The target was large ribosomal subunit protein bL21 from Planctomycetota.

Target sequence: MYAVIDDRGHQYKVAQGDRFDVQLMDLADGQDRIEFNRILLVGDTGSAPKVGTPVVAGAKVTAKILERLKGDKITIQKFRRRKNYRRKTGHRQQYLRLEVESITG

Starting minibinder sequence: SDEDYKRALLALLKNIVPGYEEKYYNAMKILIEDKDKEFIREFIRRYGDEVPPEAVERLRELLRQ

Predicted starting complex, target first:
């Protein structure tokens, strides 16, 4: 069984046990799992796939949060104090590394 | 198996909801991102007349990359 997730404009094809990285999001204290309810497709071996209109009703992917990551640096030039100062500031997009625990479809 | 993915791709492309086309075509790219060009050629050959003409054109664009 696999699913195509739509999370905040990004799509991910996942099966149980797969690891994937998503953009950082707010988490409740002690939260160790994320639930994805916007599923575009659920496929299974030997079964007819379910296709969303645009999301598959009742479909859900639950993923365990493994770690928080920083991605590639994005260099930002800033003018500090006044226009005639230039300072390079390293900026990293932050991600959550997830592992798919279950797919319900 | 490749046949399960072809079935999924066919179902996806036959059920495009008007106004949401880009979601379906983005899902298509993700669904087949790990498939080779022979997968795409075979899909077009077998199912090309069962899906929208725009879907076939987008698949052919992937073959040209």

All structures and binding outcomes here were computed, and none was backed by an experiment.

The first variant carried A11I, in helix 1 of the binder, where Ala11 rested against Pro49 in a target loop. Predicted binding affinity following A11I turned out lower. The variant could not be placed reliably on the target, so its contacts were unknown. One possibility was that the branched isoleucine needed more room than this spot offered. The starting design remained the parent sequence, the running best on which each new variant was built.

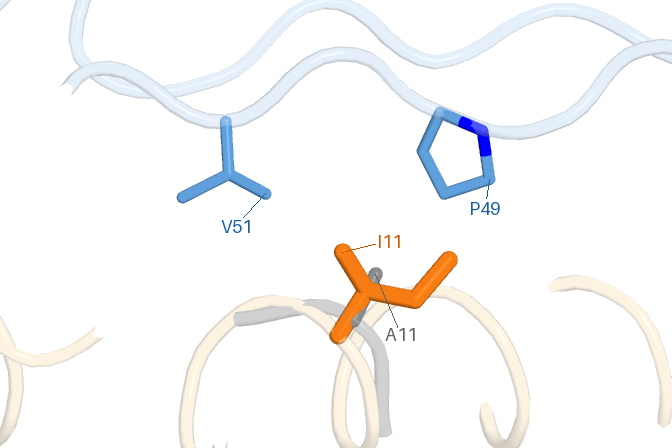
The A11I mutation beside target Pro49 and Val51, with the old side chain in gray, the new one in orange and target residues in blue. Throughout, dashed lines are the polar contacts of just the one model drawn; the text follows the consensus of the predictions, so the two can differ.

One helical turn away, binder Ala8 also lay against target Pro49, and A8F replaced its methyl group with an aromatic side chain. A8F weakened predicted binding to the target. Phe8 reached target Tyr2, Gly43 and Asp44 as well as Pro49, and binder Lys23 met target Leu40, but binder Leu31 lost target Tyr2. The ring probably made room for itself by disturbing the fit elsewhere.

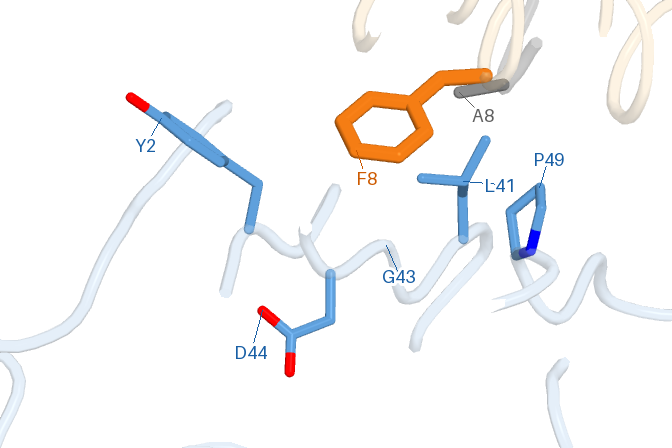
A8F with target Tyr2, Leu41, Gly43, Asp44 and Pro49.

In binder helix 2, N26Y changed an asparagine that only grazed Gln11 on a target strand. The mutant was classified by prediction as strongly affinity-reducing. No dependable model of the complex emerged. Tyrosine may have been too large here, since a residue that makes little contact does not necessarily have free space around it.

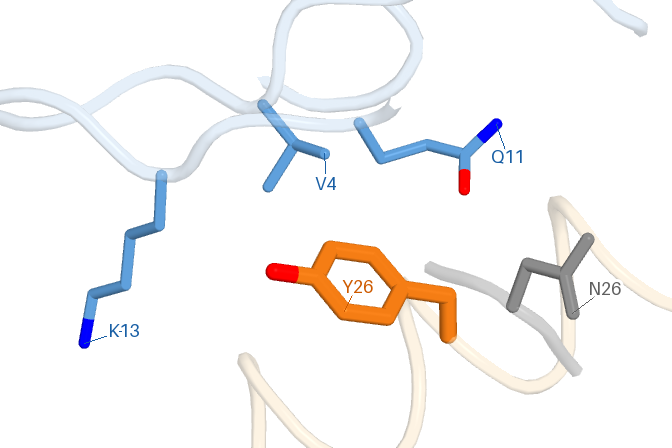
N26Y near target Val4, Gln11 and Lys13.

The mutation D4E lengthened an acidic side chain near the start of helix 1. Binder Asp4 had leaned on target Thr45 and formed a hydrogen bond to the backbone of target Gly46. Computed affinity after D4E was essentially unchanged. Glu4 kept the Thr45 contact without the hydrogen bond, suggesting that this bond contributed little. The parent sequence was retained.

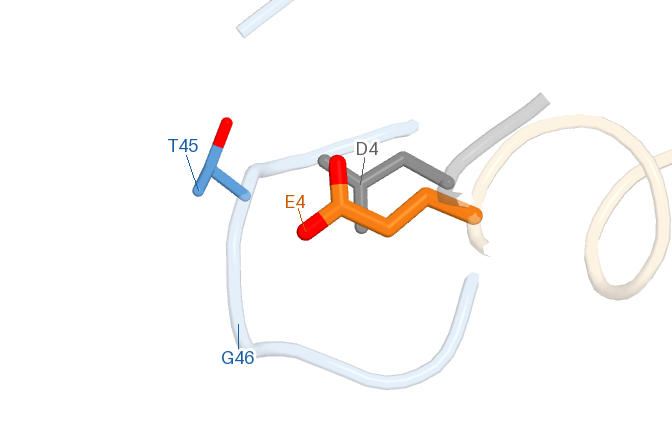
D4E alongside target Thr45 and Gly46.

Binder Tyr24, in helix 2, was hydrogen-bonded to the backbone of target Gly52, and Y24H gave it a smaller ring. The mutation was predicted to weaken binding. His24 only brushed Gly52, although binder Asn26 gained a hydrogen bond to target Gln11. Histidine can form hydrogen bonds, but it probably lacked the reach and ring surface to stand in for tyrosine.

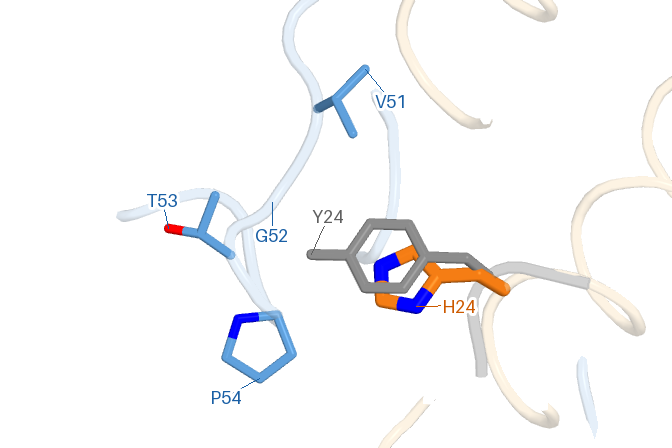
Y24H with target Val51, Gly52, Thr53 and Pro54.

The I30S variant put serine at a helix 2 position where binder Ile30 lay across target strand residues Gln11, Tyr12 and Lys13. The prediction classed it as strongly affinity-reducing, and its placement on the target was uncertain. Even polar residues such as glutamine and lysine have hydrocarbon segments, and the small, polar serine presumably could not cover them as isoleucine had.

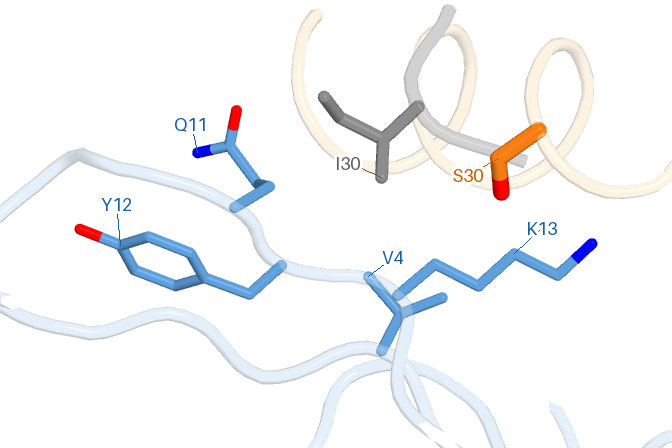
I30S facing target Val4, Gln11, Tyr12 and Lys13.

D4N exchanged the carboxylate of binder Asp4, which touched target Thr45 and bonded to the Gly46 backbone, for an amide of similar size. Predicted affinity following D4N turned out much higher. Asn4 formed a hydrogen bond to target Asp44. Elsewhere, binder Lys23 settled against target Asp6 and binder Asn26 bonded to target Gln11, while the backbone of binder Leu31 lost its hydrogen bond to target Lys13.

Removing a negative charge near target Asp44 was the likely benefit, which would also explain why glutamate, still negative, had made no difference. The D4N variant became the parent sequence.

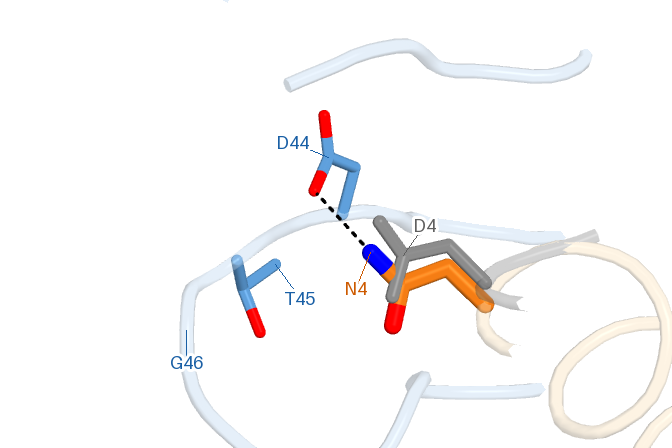
D4N beside target Asp44, Thr45 and Gly46.

On this background, A11S added a hydroxyl to binder Ala11, now in only faint contact with target Pro49 and Val51. A11S weakened modelled binding. Ser11 touched the same pair just as lightly, while binder Asn4 and Ala8 gained close contact with target Asp44 and Leu41, respectively. The contacts did not explain the decline, though a hydroxyl may have been poorly suited to these nonpolar neighbors.

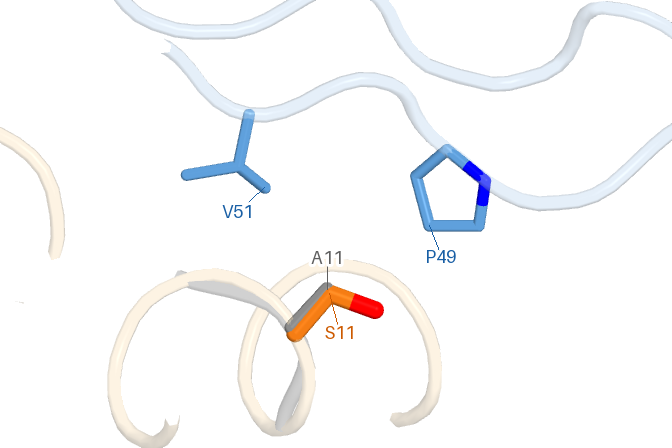
A11S next to target Pro49 and Val51.

A11W placed tryptophan at the same binder position, where alanine skimmed target Pro49 and Val51. This mutant was predicted to be strongly affinity-reducing. It yielded no trustworthy bound structure, but a plausible reading was that the large indole ring could not fit between the binder helix and the target loop.

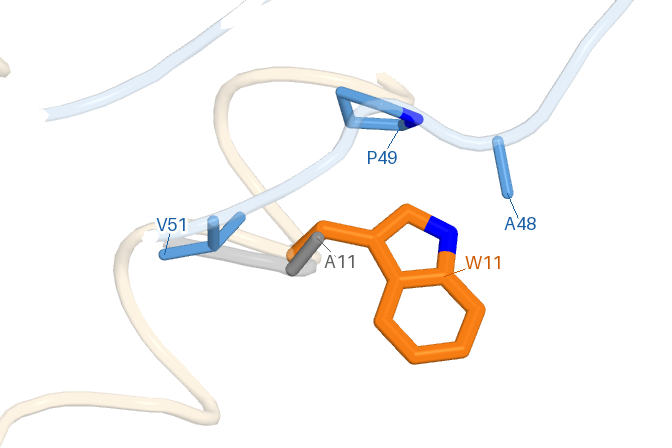
A11W with target Ala48, Pro49 and Val51.

With Y24K, a flexible, positively charged side chain replaced the binder tyrosine that bonded to the backbone of target Gly52. Computed affinity following Y24K came out lower. Lys24 preserved that hydrogen bond. In helix 1, binder Arg7, Ala8 and Ala11 gained contact with target Pro49, Leu41 and Val51, respectively, but binder Leu12 lost target Leu41. Taken with the histidine result, this suggested that position 24 benefited from both the reach and the broad, rigid ring of tyrosine.

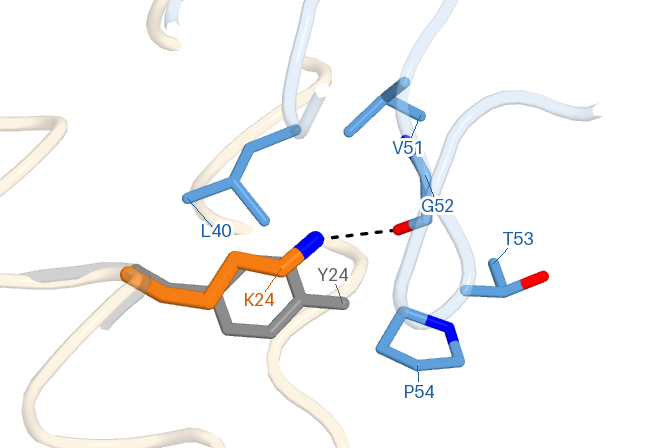
Y24K among target Leu40, Val51, Gly52, Thr53 and Pro54.

Its neighbor in helix 2, binder Lys23, rested against target Asp6 and formed a salt bridge with it. The mutation K23H was predicted to weaken binding to the target. His23 instead contacted target Leu40 and Pro54 and bonded to the Pro54 backbone. Binder Leu31 regained its backbone bond to target Lys13, but binder Asn15 lost target Val51, and binder Asn26 lost its bond to target Gln11. Histidine is shorter than lysine and mostly uncharged, and its new contacts apparently did not make up for the salt bridge and the other losses.

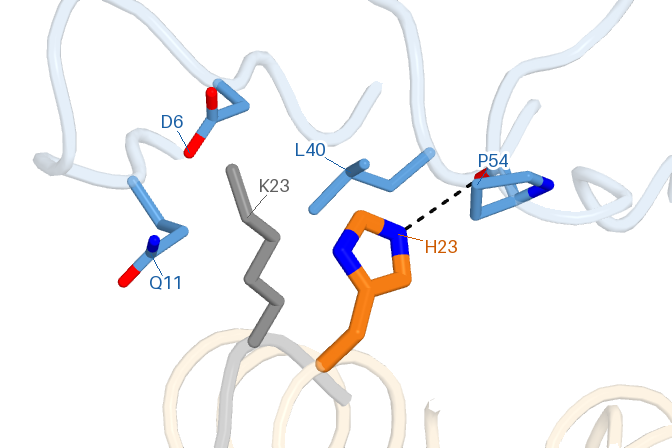
K23H with target Asp6, Gln11, Leu40 and Pro54.

A8Y introduced tyrosine where binder Ala8 sat against target Pro49. The computed classification was strongly affinity-reducing, and no bound arrangement could be assigned with confidence. Since phenylalanine had also fared poorly here, the simplest inference was that this part of helix 1 approached the target too closely for an aromatic ring.

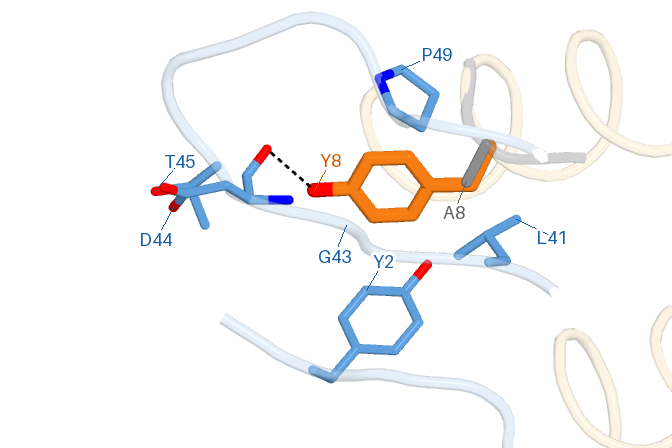
A8Y amid target Tyr2, Leu41, Gly43, Asp44, Thr45 and Pro49.

A11I was then made in the parent sequence carrying Asn4, in which binder Ala11 lightly touched target Pro49 and Val51. Predicted affinity turned out much lower. Ile11 pressed against both residues. Binder Arg7 reached target Pro49, binder Leu12 reached target Val51, and binder Leu31 recovered its backbone bond to target Lys13, while binder Asn15 lost Val51. The added contacts did not account for so large a drop, though the extra bulk may have shifted the helix into a poorer position.

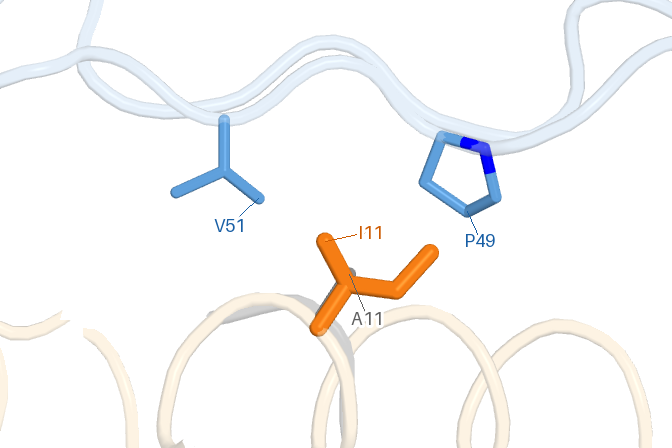
A11I in the Asn4 background, with target Pro49 and Val51.

Binder Arg7, in helix 1, made only marginal contact with target Pro49 before R7Y replaced it. R7Y weakened predicted binding. Tyr7 was just as peripheral, and binder Ala11 gained firmer contact with Pro49. These small changes offered no clear reason for the result, and arginine was kept.

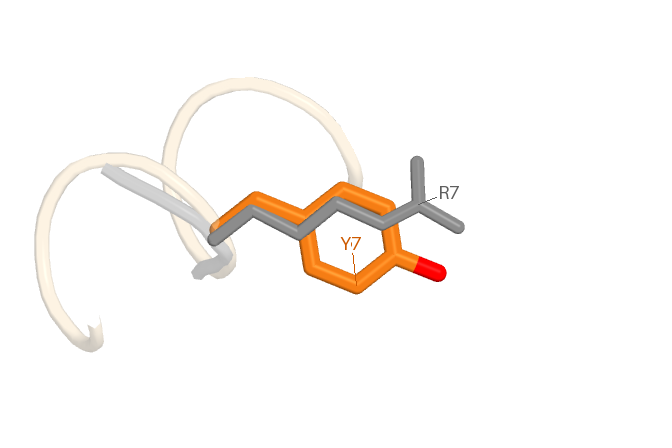
R7Y, with no target residue near enough to be drawn.

L12Y changed binder Leu12, a helix 1 residue in nonpolar contact with Leu41 on a target strand. The mutant was classed as strongly affinity-reducing in the prediction. With no reliable complex to inspect, the cause was uncertain. The tyrosine hydroxyl may have been forced into nonpolar surroundings, where it would give up water without finding another hydrogen-bond partner.

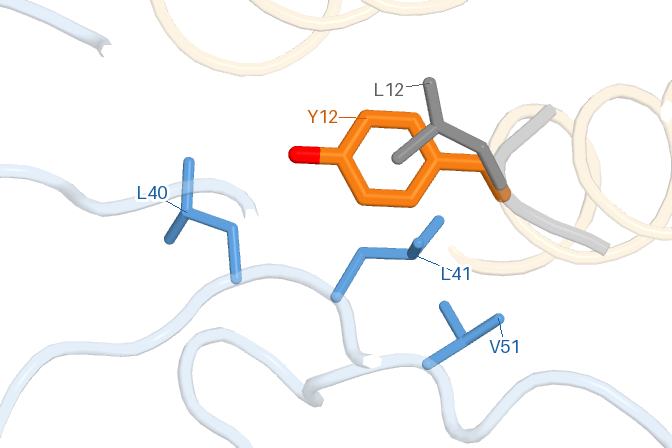
L12Y near target Leu40, Leu41 and Val51.

L12F put phenylalanine in place of the same binder leucine, again opposite target Leu41. Modelled affinity following L12F turned out higher. Phe12 covered both Leu40 and Leu41 of the target, binder Tyr5 gained contact with target Lys13, and binder Val17 reached target Pro54. Binder Asn4 moved its hydrogen bond from target Asp44 to the Thr45 backbone, and binder Leu31 lost target Tyr2.

The ring probably filled this hydrophobic patch better than leucine had. Because phenylalanine and tyrosine differ only by a hydroxyl, the comparison pointed to that group, through its polarity or added length, as the problem in L12Y. The parent sequence now carried D4N+L12F.

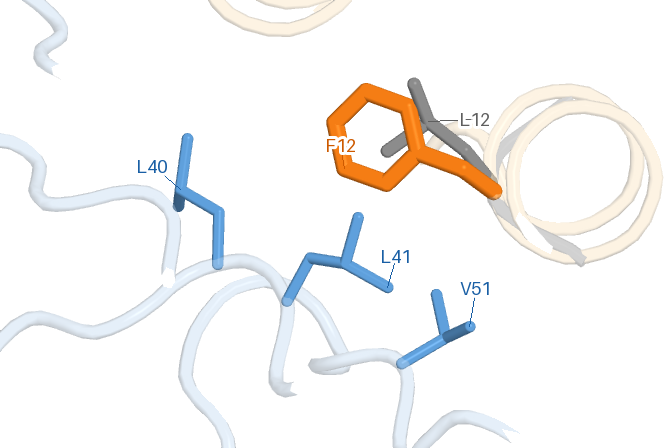
L12F near target Leu40, Leu41 and Val51.

In the loop between binder helices 1 and 2, Val17 nestled against target Thr53 and Pro54, and V17R made it long and charged. The mutation greatly weakened predicted binding. Arg17 retained Thr53 but not Pro54, and binder Tyr24 lost its contact with that proline too. A compact nonpolar side chain seemed to help both binder positions sit against the target loop.

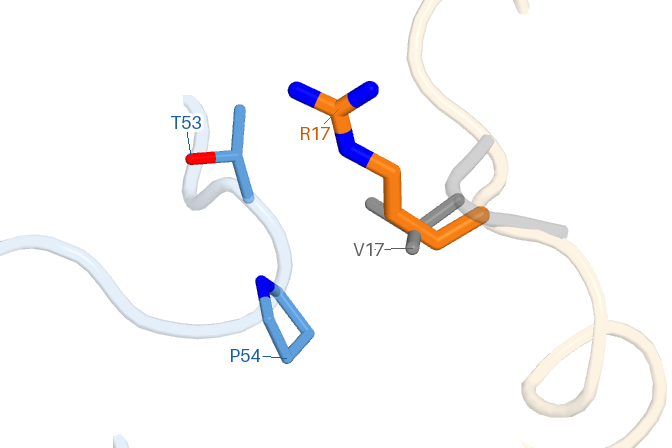
V17R beside target Thr53 and Pro54.

The A11Y variant placed tyrosine next to binder Phe12, at a position where alanine still only grazed target Pro49 and Val51. Its predicted classification was strongly affinity-reducing. Tyr11 made close contact with both residues, but Phe12 traded target Leu40 for Val51, and binder Val17 and Tyr24 both lost target Pro54. The local gain apparently came at the expense of the surrounding interface.

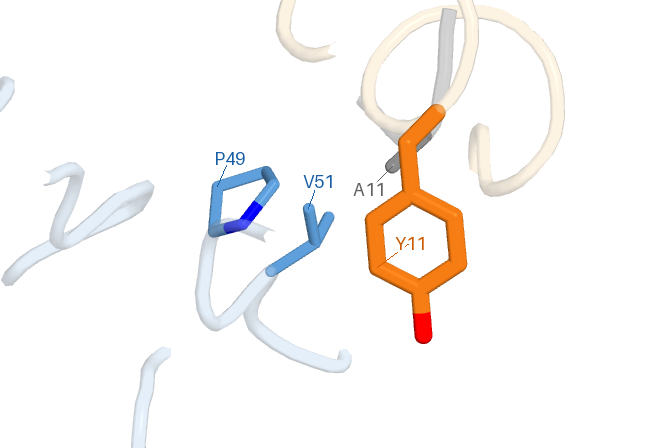
A11Y with target Pro49 and Val51.

A11F substituted phenylalanine for that same binder alanine at the edge of target Pro49 and Val51. Computed affinity following A11F turned out much lower. Phe11 lay against both residues, and binder Leu31 regained target Tyr2. Once more, however, binder Phe12 moved from target Leu40 to Val51, and binder Tyr24 lost target Pro54. Unlike at position 12, omitting the hydroxyl did not rescue the ring, so bulk was the likely difficulty.

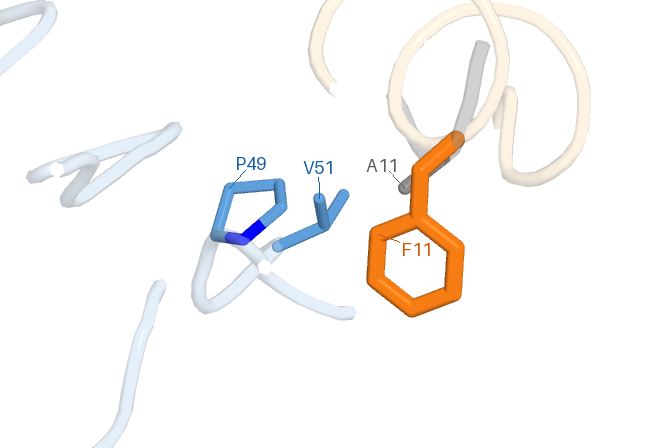
A11F with target Pro49 and Val51.

The best design overall was D4N+L12F, which was predicted to bind far better than the starting design and had a confidently modelled interface.

Final sequence: SDENYKRALLAFLKNIVPGYEEKYYNAMKILIEDKDKEFIREFIRRYGDEVPPEAVERLRELLRQ

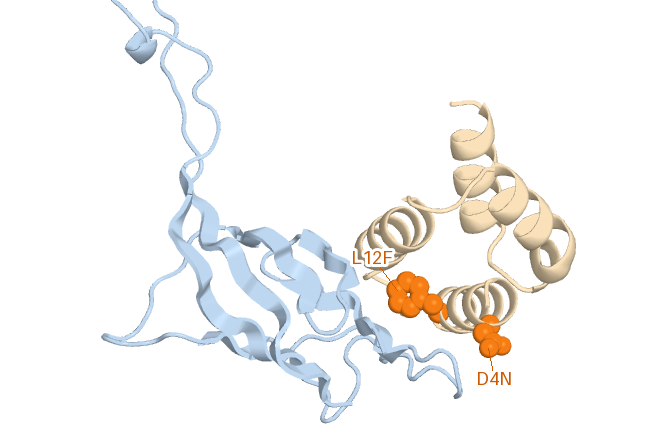
The whole final complex, with the target in pale blue, the binder in pale orange and the changed side chains, Asn4 and Phe12, as orange spheres.

In binder helix 1, the predictions favored a neutral amide over an acid at position 4, near target Asp44 and Thr45, and phenylalanine at position 12, over target Leu40 and Leu41. Binder positions 8 and 11, facing the target loop around Pro49, did best as alanine.

In the binder loop and helix 2, they favored compact, nonpolar Val17 against target Thr53 and Pro54, and Tyr24 both touching Pro54 and bonding to the target Gly52 backbone. They also favored a positive Lys23 paired with target Asp6, a small polar Asn26 bonded to target Gln11, and a hydrophobic Ile30 across target Gln11 and Lys13. Other binder residues contributed to the modelled interface but were never varied: Tyr5 on target Tyr2 and Lys13, Asn15 on target Val51, Tyr20 on target Pro54, Ala27 on target Gln11, and Leu31 on target Val4, Lys13 and Leu41.

The predictions argued against aromatic rings at binder positions 8 and 11, serine or isoleucine at 11, tyrosine at 7, 12 or 26, arginine at 17, histidine at 23 or 24, lysine at 24, and serine at 30. Extra contacts alone were a poor guide to predicted affinity. The favored side chains matched the local charge and available space while preserving the binder's hold on target Asp6, Leu40, Leu41 and Pro54.